Client: The target is polyprenyl synthetase from Verrucomicrobiota: MFRAACEVGTHLAGFPKETTLQAGNFGSSLGIIYQIYDDLVDSFGNPRDINKSLGSDFESGKVTLPLLLLLEEVNDSESANLLSILQQRRDIPQDRKLIVELLGKYHILDKCMEELNSKVRSATACLNGIEEENLISNLKCFLRSFSYKLKNLNDLRTSNFLAV

The starting nanobody, numbered sequentially, is: QVQLQESGGGSVQAGGSLKLSCAASGRTFNTYIMGWFRQAPGQDREFVATILWRGKAFYADSVKGRFTISRDNAKNTGYLQMNSLKPEDTAVYYCAAASSGSLRDESEYSYWGQGTQVTVSS

Computed backbone of the complex, before any changes:
């Protein structure tokens, strides 16, 4: 979606093919950033309701960034438990409680925020070398509204998702 | 976007070793998980191993203890070290990448290499 919008819009405005490809790469990076954001809000947006904790992606069997980062950090015993839970029905509250506790133990929301910020920096770097200031401004428009999304994630982090 | 190219396949006698490589091109390899899958003639493609972008690895039971997956993010390259090879390991081996999704489910991998043949003779 974002890749095509950025690439086609830049092409129709008459920019060279190389600039058009750079705008496309920026658009692809935006897509990844927004997907990560949506995954984080889904996973961490309902911390106090154990039946809704971990979000609808968890209920549907998806493994998104928080769970992938958790799998990176856990020891072998915890890893075996997590893999068992992820391959079975995900409707047991004790299993959800274990995952929520591990997300807190390993500071996973903080690690997710660092990954998201890294990808925002990489997306901005896709625009390096473009000298057309109106094009840069238009493309960066997609990032400006993101400041409110980052504030929302920070509010989730400071709510101490997993200390309750 | 990432493009993947496997290498290192070939023929070896049972008990032997091979090391497969998966060279990635594109600027986002270090943000992808990488998997190896294999397909023997007349069979469905099956999961072999997955490595997360910071090095945590997961294996199919049939290869655990014999195969080791690794990655070198500086070189944009993943590896599959295959030891104690058996005739049933004969297959085309595919490298795959995903930015999110399942560890073992091939449908969650968005990018695939062309495959490299591994043949293990008795």
């Amino acid at each position: 979606m974002f890749r095509a919008a950025c690439e086609v819009g830049t092409h129709l405005a008459g920019f060279p093919k190389e600039t058009t490809l750079q705008a496309g790469n920026f658009g692809s990076s935006l897509g990844i950033i927004y997907q990560i954001y949506d995954d984080l809000v889904d996973s961490f947006g309902n911390p106090r309701d154990i039946n809704k904790s971990l979000g609808s992606d968890f209920e549907s069997g998806k493994v998104t960034l928080p769970l992938l980062l958790l799998l990176e950090e856990v020891n072998d015993s915890e890893s075996a438990n997590l893999l068992s839970i992820l391959q079975q029905r995900r409707d047991i509250p004790q299993d959800r409680k274990l995952i929520v506790e591990l997300l807190g133990k390993y500071h996973i929301l903080d690690k997710c925020m660092e990954e998201l910020n890294s990808k925002v920096r990489s997306a901005t770097a896709c625009l390096n070398g473009i000298e057309e200031e109106n094009l840069i401004s238009n493309l960066k428009c997609f990032l400006r509204s993101f400041s409110y999304k980052l504030k929302n994630l920070n509010d989730l982090r400071t709510s101490n998702f997993l200390a309750v | 976007q990432v493009q993947l190219q496997e290498s290192g396949g070939g023929s070896v006698q049972a008990g032997g070793s091979l090391k497969l490589s998966c060279a990635a091109s594109g600027r986002t390899f270090n943000t992808y998980i990488m998997g190896w899958f294999r397909q023997a003639p007349g069979q469905d493609r099956e999961f072999v191993a997955t490595i997360l972008w910071r090095g945590k690895a997961f294996y199919a039971d049939s290869v655990k203890g014999r195969f080791t997956i690794s990655r070198d993010n500086a070189k944009n390259t993943g590896y599959l070290q295959m030891n104690s090879l058996k005739p049933e390991d004969t297959a085309v081996y595919y490298c795959a990448a995903a930015s999110s999704g399942s560890l073992r489910d091939e449908s969650e991998y968005s990018y695939w290499g062309q495959g490299t043949q591994v043949t293990v003779s008795s």

Consultant: Every structure and change in binding here is a prediction, not a measurement.

Client: What happens with the nanobody replacements Ser102 to Arg and Leu103 to Trp?

Consultant: That mutant is expected to be a weaker binder. In CDR3, Ser102 originally grazes target Val63, and Leu103 grazes target Leu71 and Leu83. Larger side chains may not fit, but the mutant has no reliable pose to confirm this.

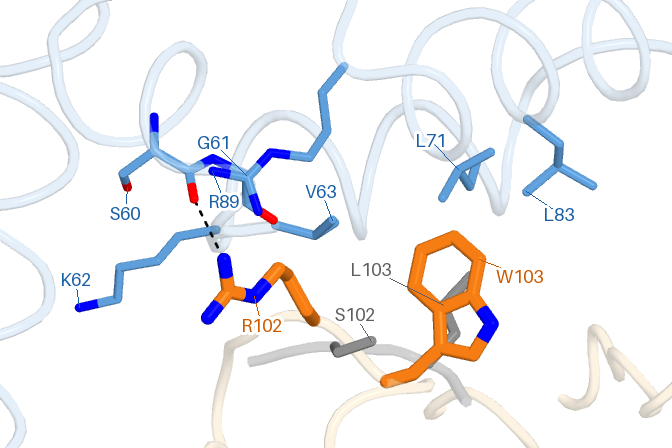
Ser102 to Arg and Leu103 to Trp near target Val63, Leu71 and Leu83, with old side chains gray, new ones orange and target residues blue. Each close-up shows one of several predicted models, with close polar atoms joined by dashes; only those that persist from model to model count as bonds in the text.

Client: And Leu52 to Ala with Arg104 to Ser?

Consultant: Expect a much weaker binder. Leu52 in CDR2 rests against target Leu68 and Glu72, while Arg104 in CDR3 only brushes target Gln87. Alanine plausibly sacrifices that packing, though the new contacts are uncertain.

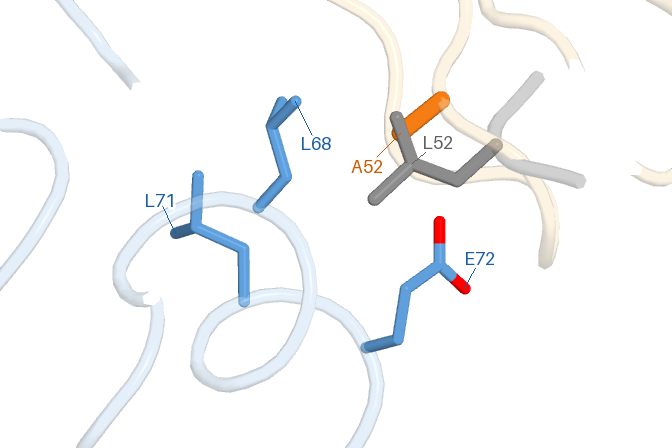
Leu52 to Ala beside target Leu68, Leu71 and Glu72.

Client: What about Thr31 to Ile and Arg54 to Tyr?

Consultant: This is also expected to be a far weaker binder. Thr31 in CDR1 skims target Lys119, and Arg54 in CDR2 holds target Glu72 through packing and a backbone hydrogen bond. The mutant cannot be placed confidently, leaving the loss unexplained.

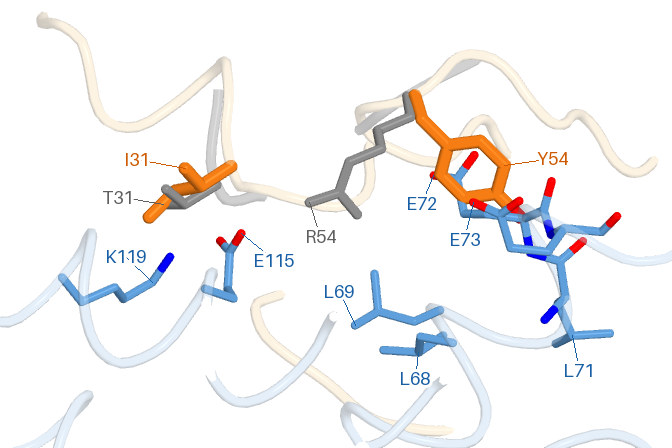
Thr31 to Ile and Arg54 to Tyr, overlaid on the earlier pose near target Glu72 and Lys119.

Client: Leu52 to Tyr with Gly101 to Asp?

Consultant: Again, a much weaker binder is expected. Leu52 and CDR3's Gly101 both border target Leu68. A bulky ring or a charge may suit that hydrophobic surface poorly, but no dependable pose emerges.

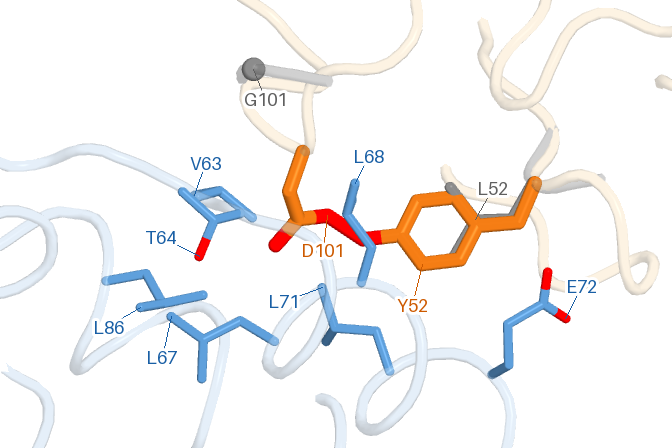
Leu52 to Tyr and Gly101 to Asp, overlaid on the earlier pose near target Val63 and Leu68.

Client: Thr31 to Gln, Arg54 to Asp and Phe58 to Ile?

Consultant: The expectation is a far weaker binder, with uncertain geometry. Asp54 could repel target Glu72, and Ile58 removes the CDR2 ring that covers target Leu71 and Leu83. Neither effect is isolated.

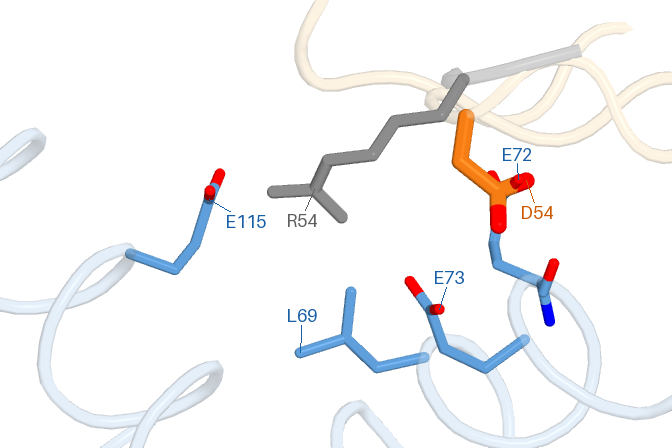
Arg54 to Asp, overlaid on the earlier pose near target Glu72, Glu73 and Glu115.

Client: Phe29 to Asp with Arg104 to Ser?

Consultant: This mutant is expected to be a much stronger binder and becomes the running best. Phe29 in CDR1 has no stable contact, whereas Asp29 makes a backbone hydrogen bond to target Lys119. Nearby, binder Asn30 now packs against target Ile32, and binder Tyr32 meets target Leu65 and hydrogen-bonds to Glu115. Ser104 gives up a faint contact. A better-seated CDR1 seems the likely reason, although the two replacements cannot be separated.

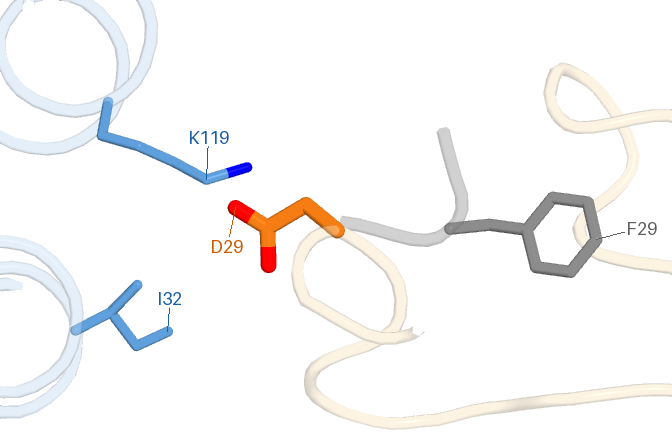
Phe29 to Asp near target Ile32 and Lys119.

Client: From there, Phe58 to Tyr and Ser104 to Met?

Consultant: It is expected to be a comparable binder. Tyr58 hydrogen-bonds to target Ser79 and stays against Leu83 but leaves Leu71, while Met104 merely grazes the target. Binder Lys56 gains a salt bridge to target Asp76, and binder Leu52 loses target Leu68. Polar gains may offset lost packing.

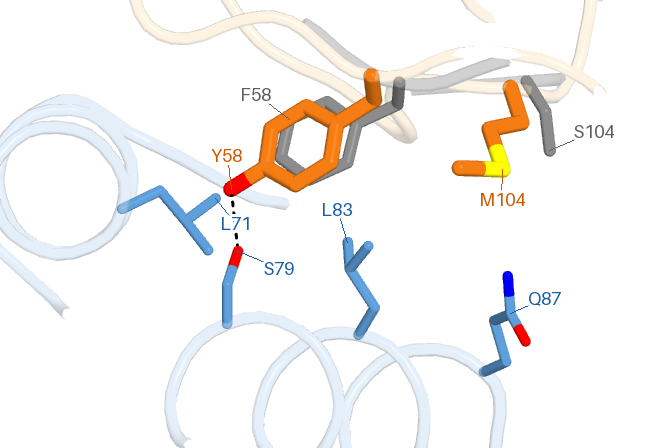
Phe58 to Tyr and Ser104 to Met near target Ser79, Leu83 and Gln87.

Client: How do Trp53 to Arg and Arg54 to Tyr fare?

Consultant: They are expected to make a stronger binder, and both carry forward. These CDR2 positions keep their backbone hydrogen bonds to target Glu72. Tyr54 trades arginine's salt bridge with target Glu73 for packing against target Leu69 and Glu115, plus a hydrogen bond to Glu115. Binder Tyr32 also engages target Lys119. A ring with a hydroxyl seems suited to this mixed hydrophobic and acidic patch, but Tyr54 appears in an earlier, unfavorable mutant, so context matters.

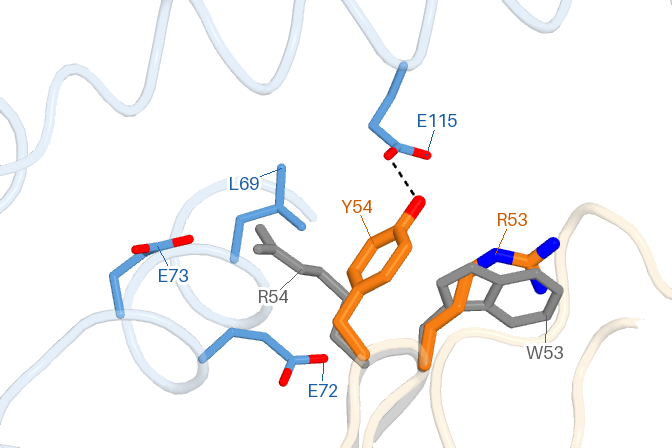
Trp53 to Arg and Arg54 to Tyr near target Leu69, Glu72 and Glu115.

Client: Asp29 to Pro with Tyr54 to Gln?

Consultant: Expect a much weaker binder than the running best. Pro29 loses the bond to target Lys119, and binder Asn30 leaves target Ile32. Gln54 retains target Glu72 but not Leu69 or Glu115. New contacts elsewhere apparently fail to compensate.

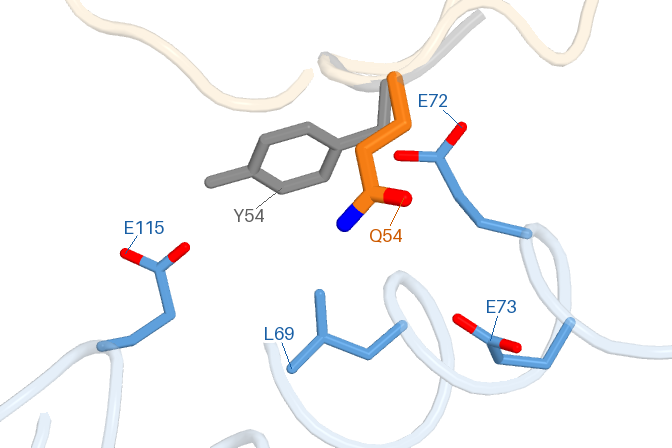
Tyr54 to Gln near target Leu69, Glu72 and Glu115.

Client: Asp29 to Trp, Tyr32 to Gln and Ser100 to Met?

Consultant: Together they are expected to give a far weaker binder, with no trustworthy pose. Losing Tyr32's ring against target Leu65, Glu115 and Lys119 could be costly. However, Asp29's bond and Ser100's packing against target Thr64 are also at stake.

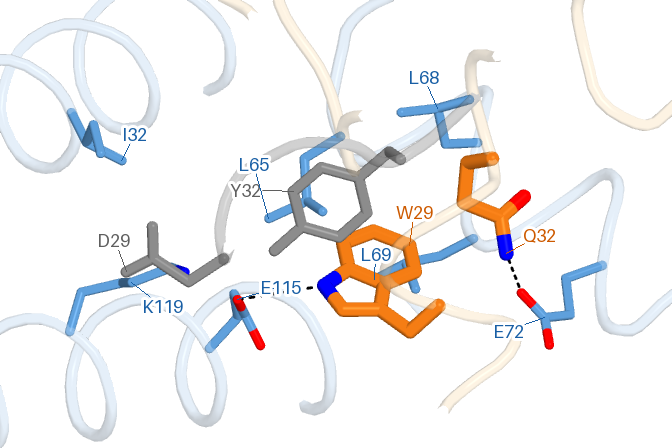
Asp29 to Trp and Tyr32 to Gln near target Leu65, Glu115 and Lys119.

Client: Lys56 to Arg and Ser102 to Gln?

Consultant: An equally strong binder is expected, more or less. Arg56 in CDR2 keeps lysine's hold on target Glu72, adding a salt bridge to target Asp76 and hydrogen bonds nearby. Gln102 reaches the target backbone at Gly61 and Leu86, which serine does not. The contacts do not explain the lack of gain.

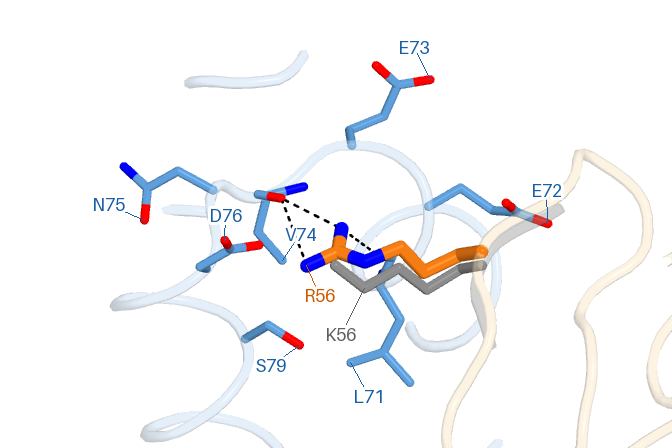
Lys56 to Arg near target Glu72, Asp76 and Ser79.

Client: What if Lys56 to Arg comes with Ser104 to Met?

Consultant: That too is expected to be a similar binder. Arg56 again pairs with target Asp76, and Met104 just brushes target Gln87. Perhaps the salt bridge scarcely repays the cost of displacing water.

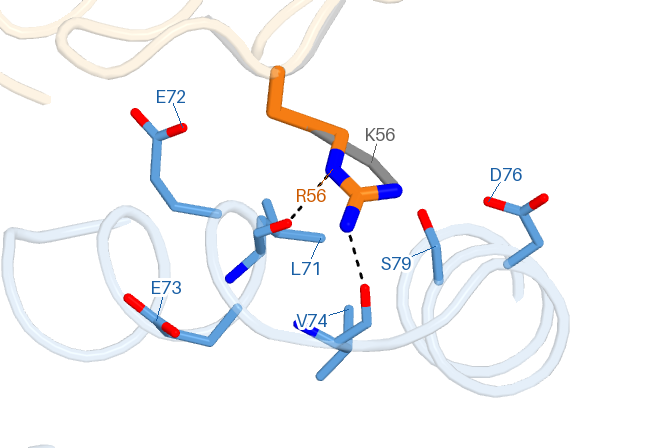
Lys56 to Arg beside target Leu71, Val74 and Asp76.

Client: Leu52 to Ile with Phe58 to Asp?

Consultant: This mutant is expected to be a much weaker binder. Asp58 abandons target Leu71 and Leu83, a hydrophobic pair ill suited to a charge. Ile52 keeps target Leu68 and Leu71 but loses Glu72, and binder Arg53 and Tyr54 lose their backbone bonds to that glutamate, suggesting that CDR2 shifts.

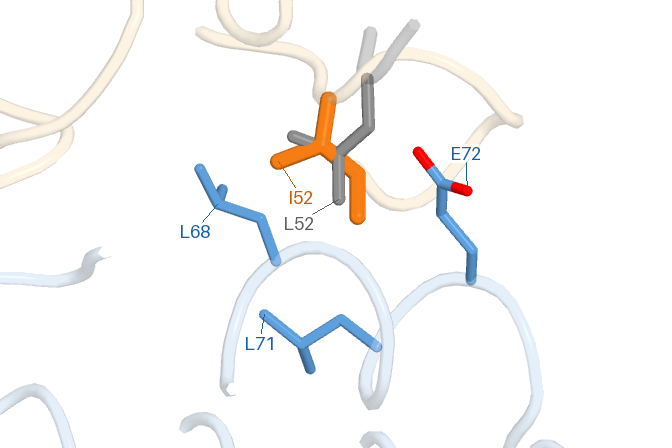
Leu52 to Ile beside target Leu68, Leu71 and Glu72.

Client: Phe58 to Tyr with Ser102 to Gln?

Consultant: Expect a binder of about the same strength. Tyr58 again exchanges target Leu71 for a hydrogen bond to Ser79, while Gln102 bonds to the target backbone. Binder Leu52 loses target Leu68, possibly cancelling any benefit.

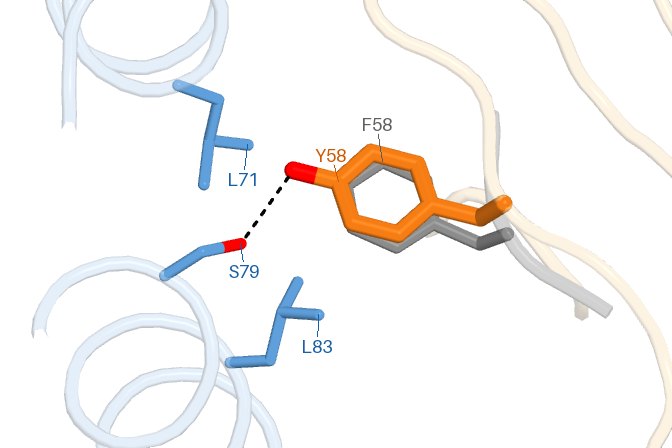
Phe58 to Tyr near target Leu71, Ser79 and Leu83.

Client: Tyr54 to Leu and Phe58 to Ile?

Consultant: A weaker binder is expected. Leu54 loses target Leu69 and Glu115, and Ile58 reaches target Leu83 but not Leu71. Hydrophobicity alone apparently cannot replace the rings' reach and tyrosine's hydroxyl.

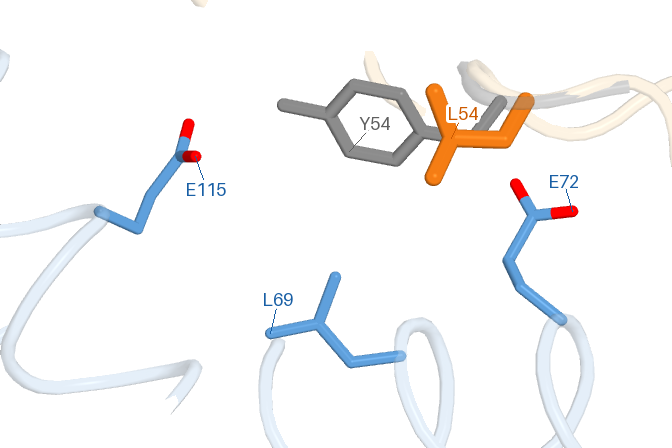
Tyr54 to Leu near target Leu69, Glu72 and Glu115.

Client: Thr31 to Ile, Ser102 to Gln and Ser104 to Met?

Consultant: This is expected to be a stronger binder, and all three are kept. Gln102 packs against target Val63, which serine only grazes, and bonds to the target backbone at Gly61 and Leu86. Met104 skims target Gln87, while position 31 has no stable contact before or after. Gln102 and Met104 each appear in neutral mutants, so no single replacement earns the credit.

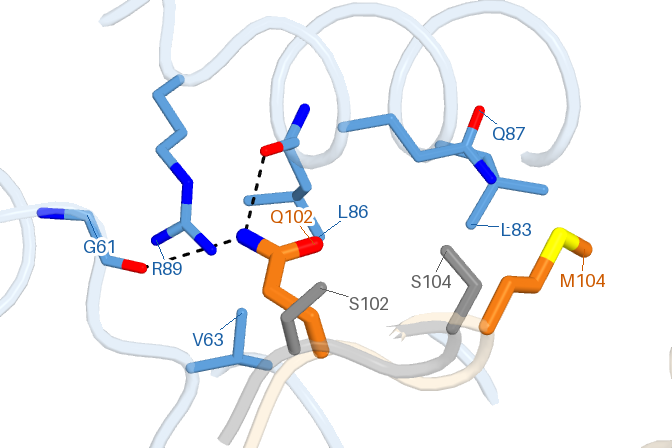
Ser102 to Gln and Ser104 to Met near target Gly61, Val63, Leu86 and Gln87.

Client: Which design is best overall?

Consultant: That one, which is expected to be a much stronger binder than the start. It carries Asp29, Ile31, Arg53, Tyr54, Gln102 and Met104: QVQLQESGGGSVQAGGSLKLSCAASGRTDNIYIMGWFRQAPGQDREFVATILRYGKAFYADSVKGRFTISRDNAKNTGYLQMNSLKPEDTAVYYCAAASSGQLMDESEYSYWGQGTQVTVSS

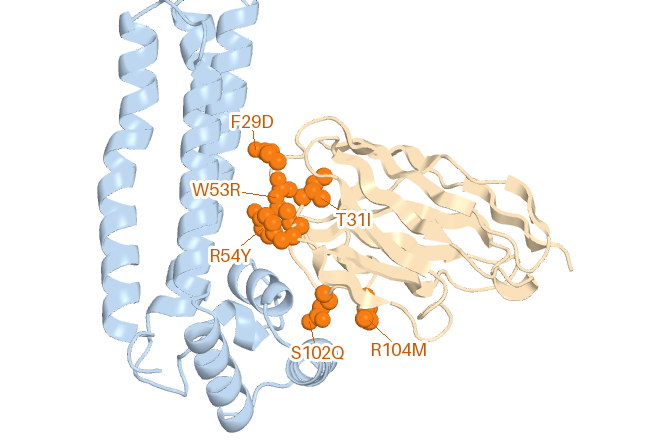
The final complex, with the target pale blue, the binder pale orange and side chains that differ from the start as orange spheres.

Client: So what does this target want from a binder?

Consultant: The predictions favor hydrophobic packing on its helices, edged with hydrogen bonds. In CDR2, that means Leu52 against target Leu68 and Leu71, an aromatic ring at 58 over target Leu83, Tyr54 spanning target Leu69 and Glu115, and backbone bonds from positions 53 to 56 to target Glu72.

In CDR1, they favor Asp29 by target Lys119, Asn30 against target Ile32, and Tyr32 on target Leu65 and Glu115. In CDR3, Gly101 and Gln102 bond to the target backbone, while acidic Asp105 and Glu108 pair with target Arg89.

They disfavor mutants that replace Leu52 or remove the rings at binder positions 32, 54 or 58, though each such replacement comes with others. Extra polar contacts to target Asp76 and Ser79 bring no clear predicted gain.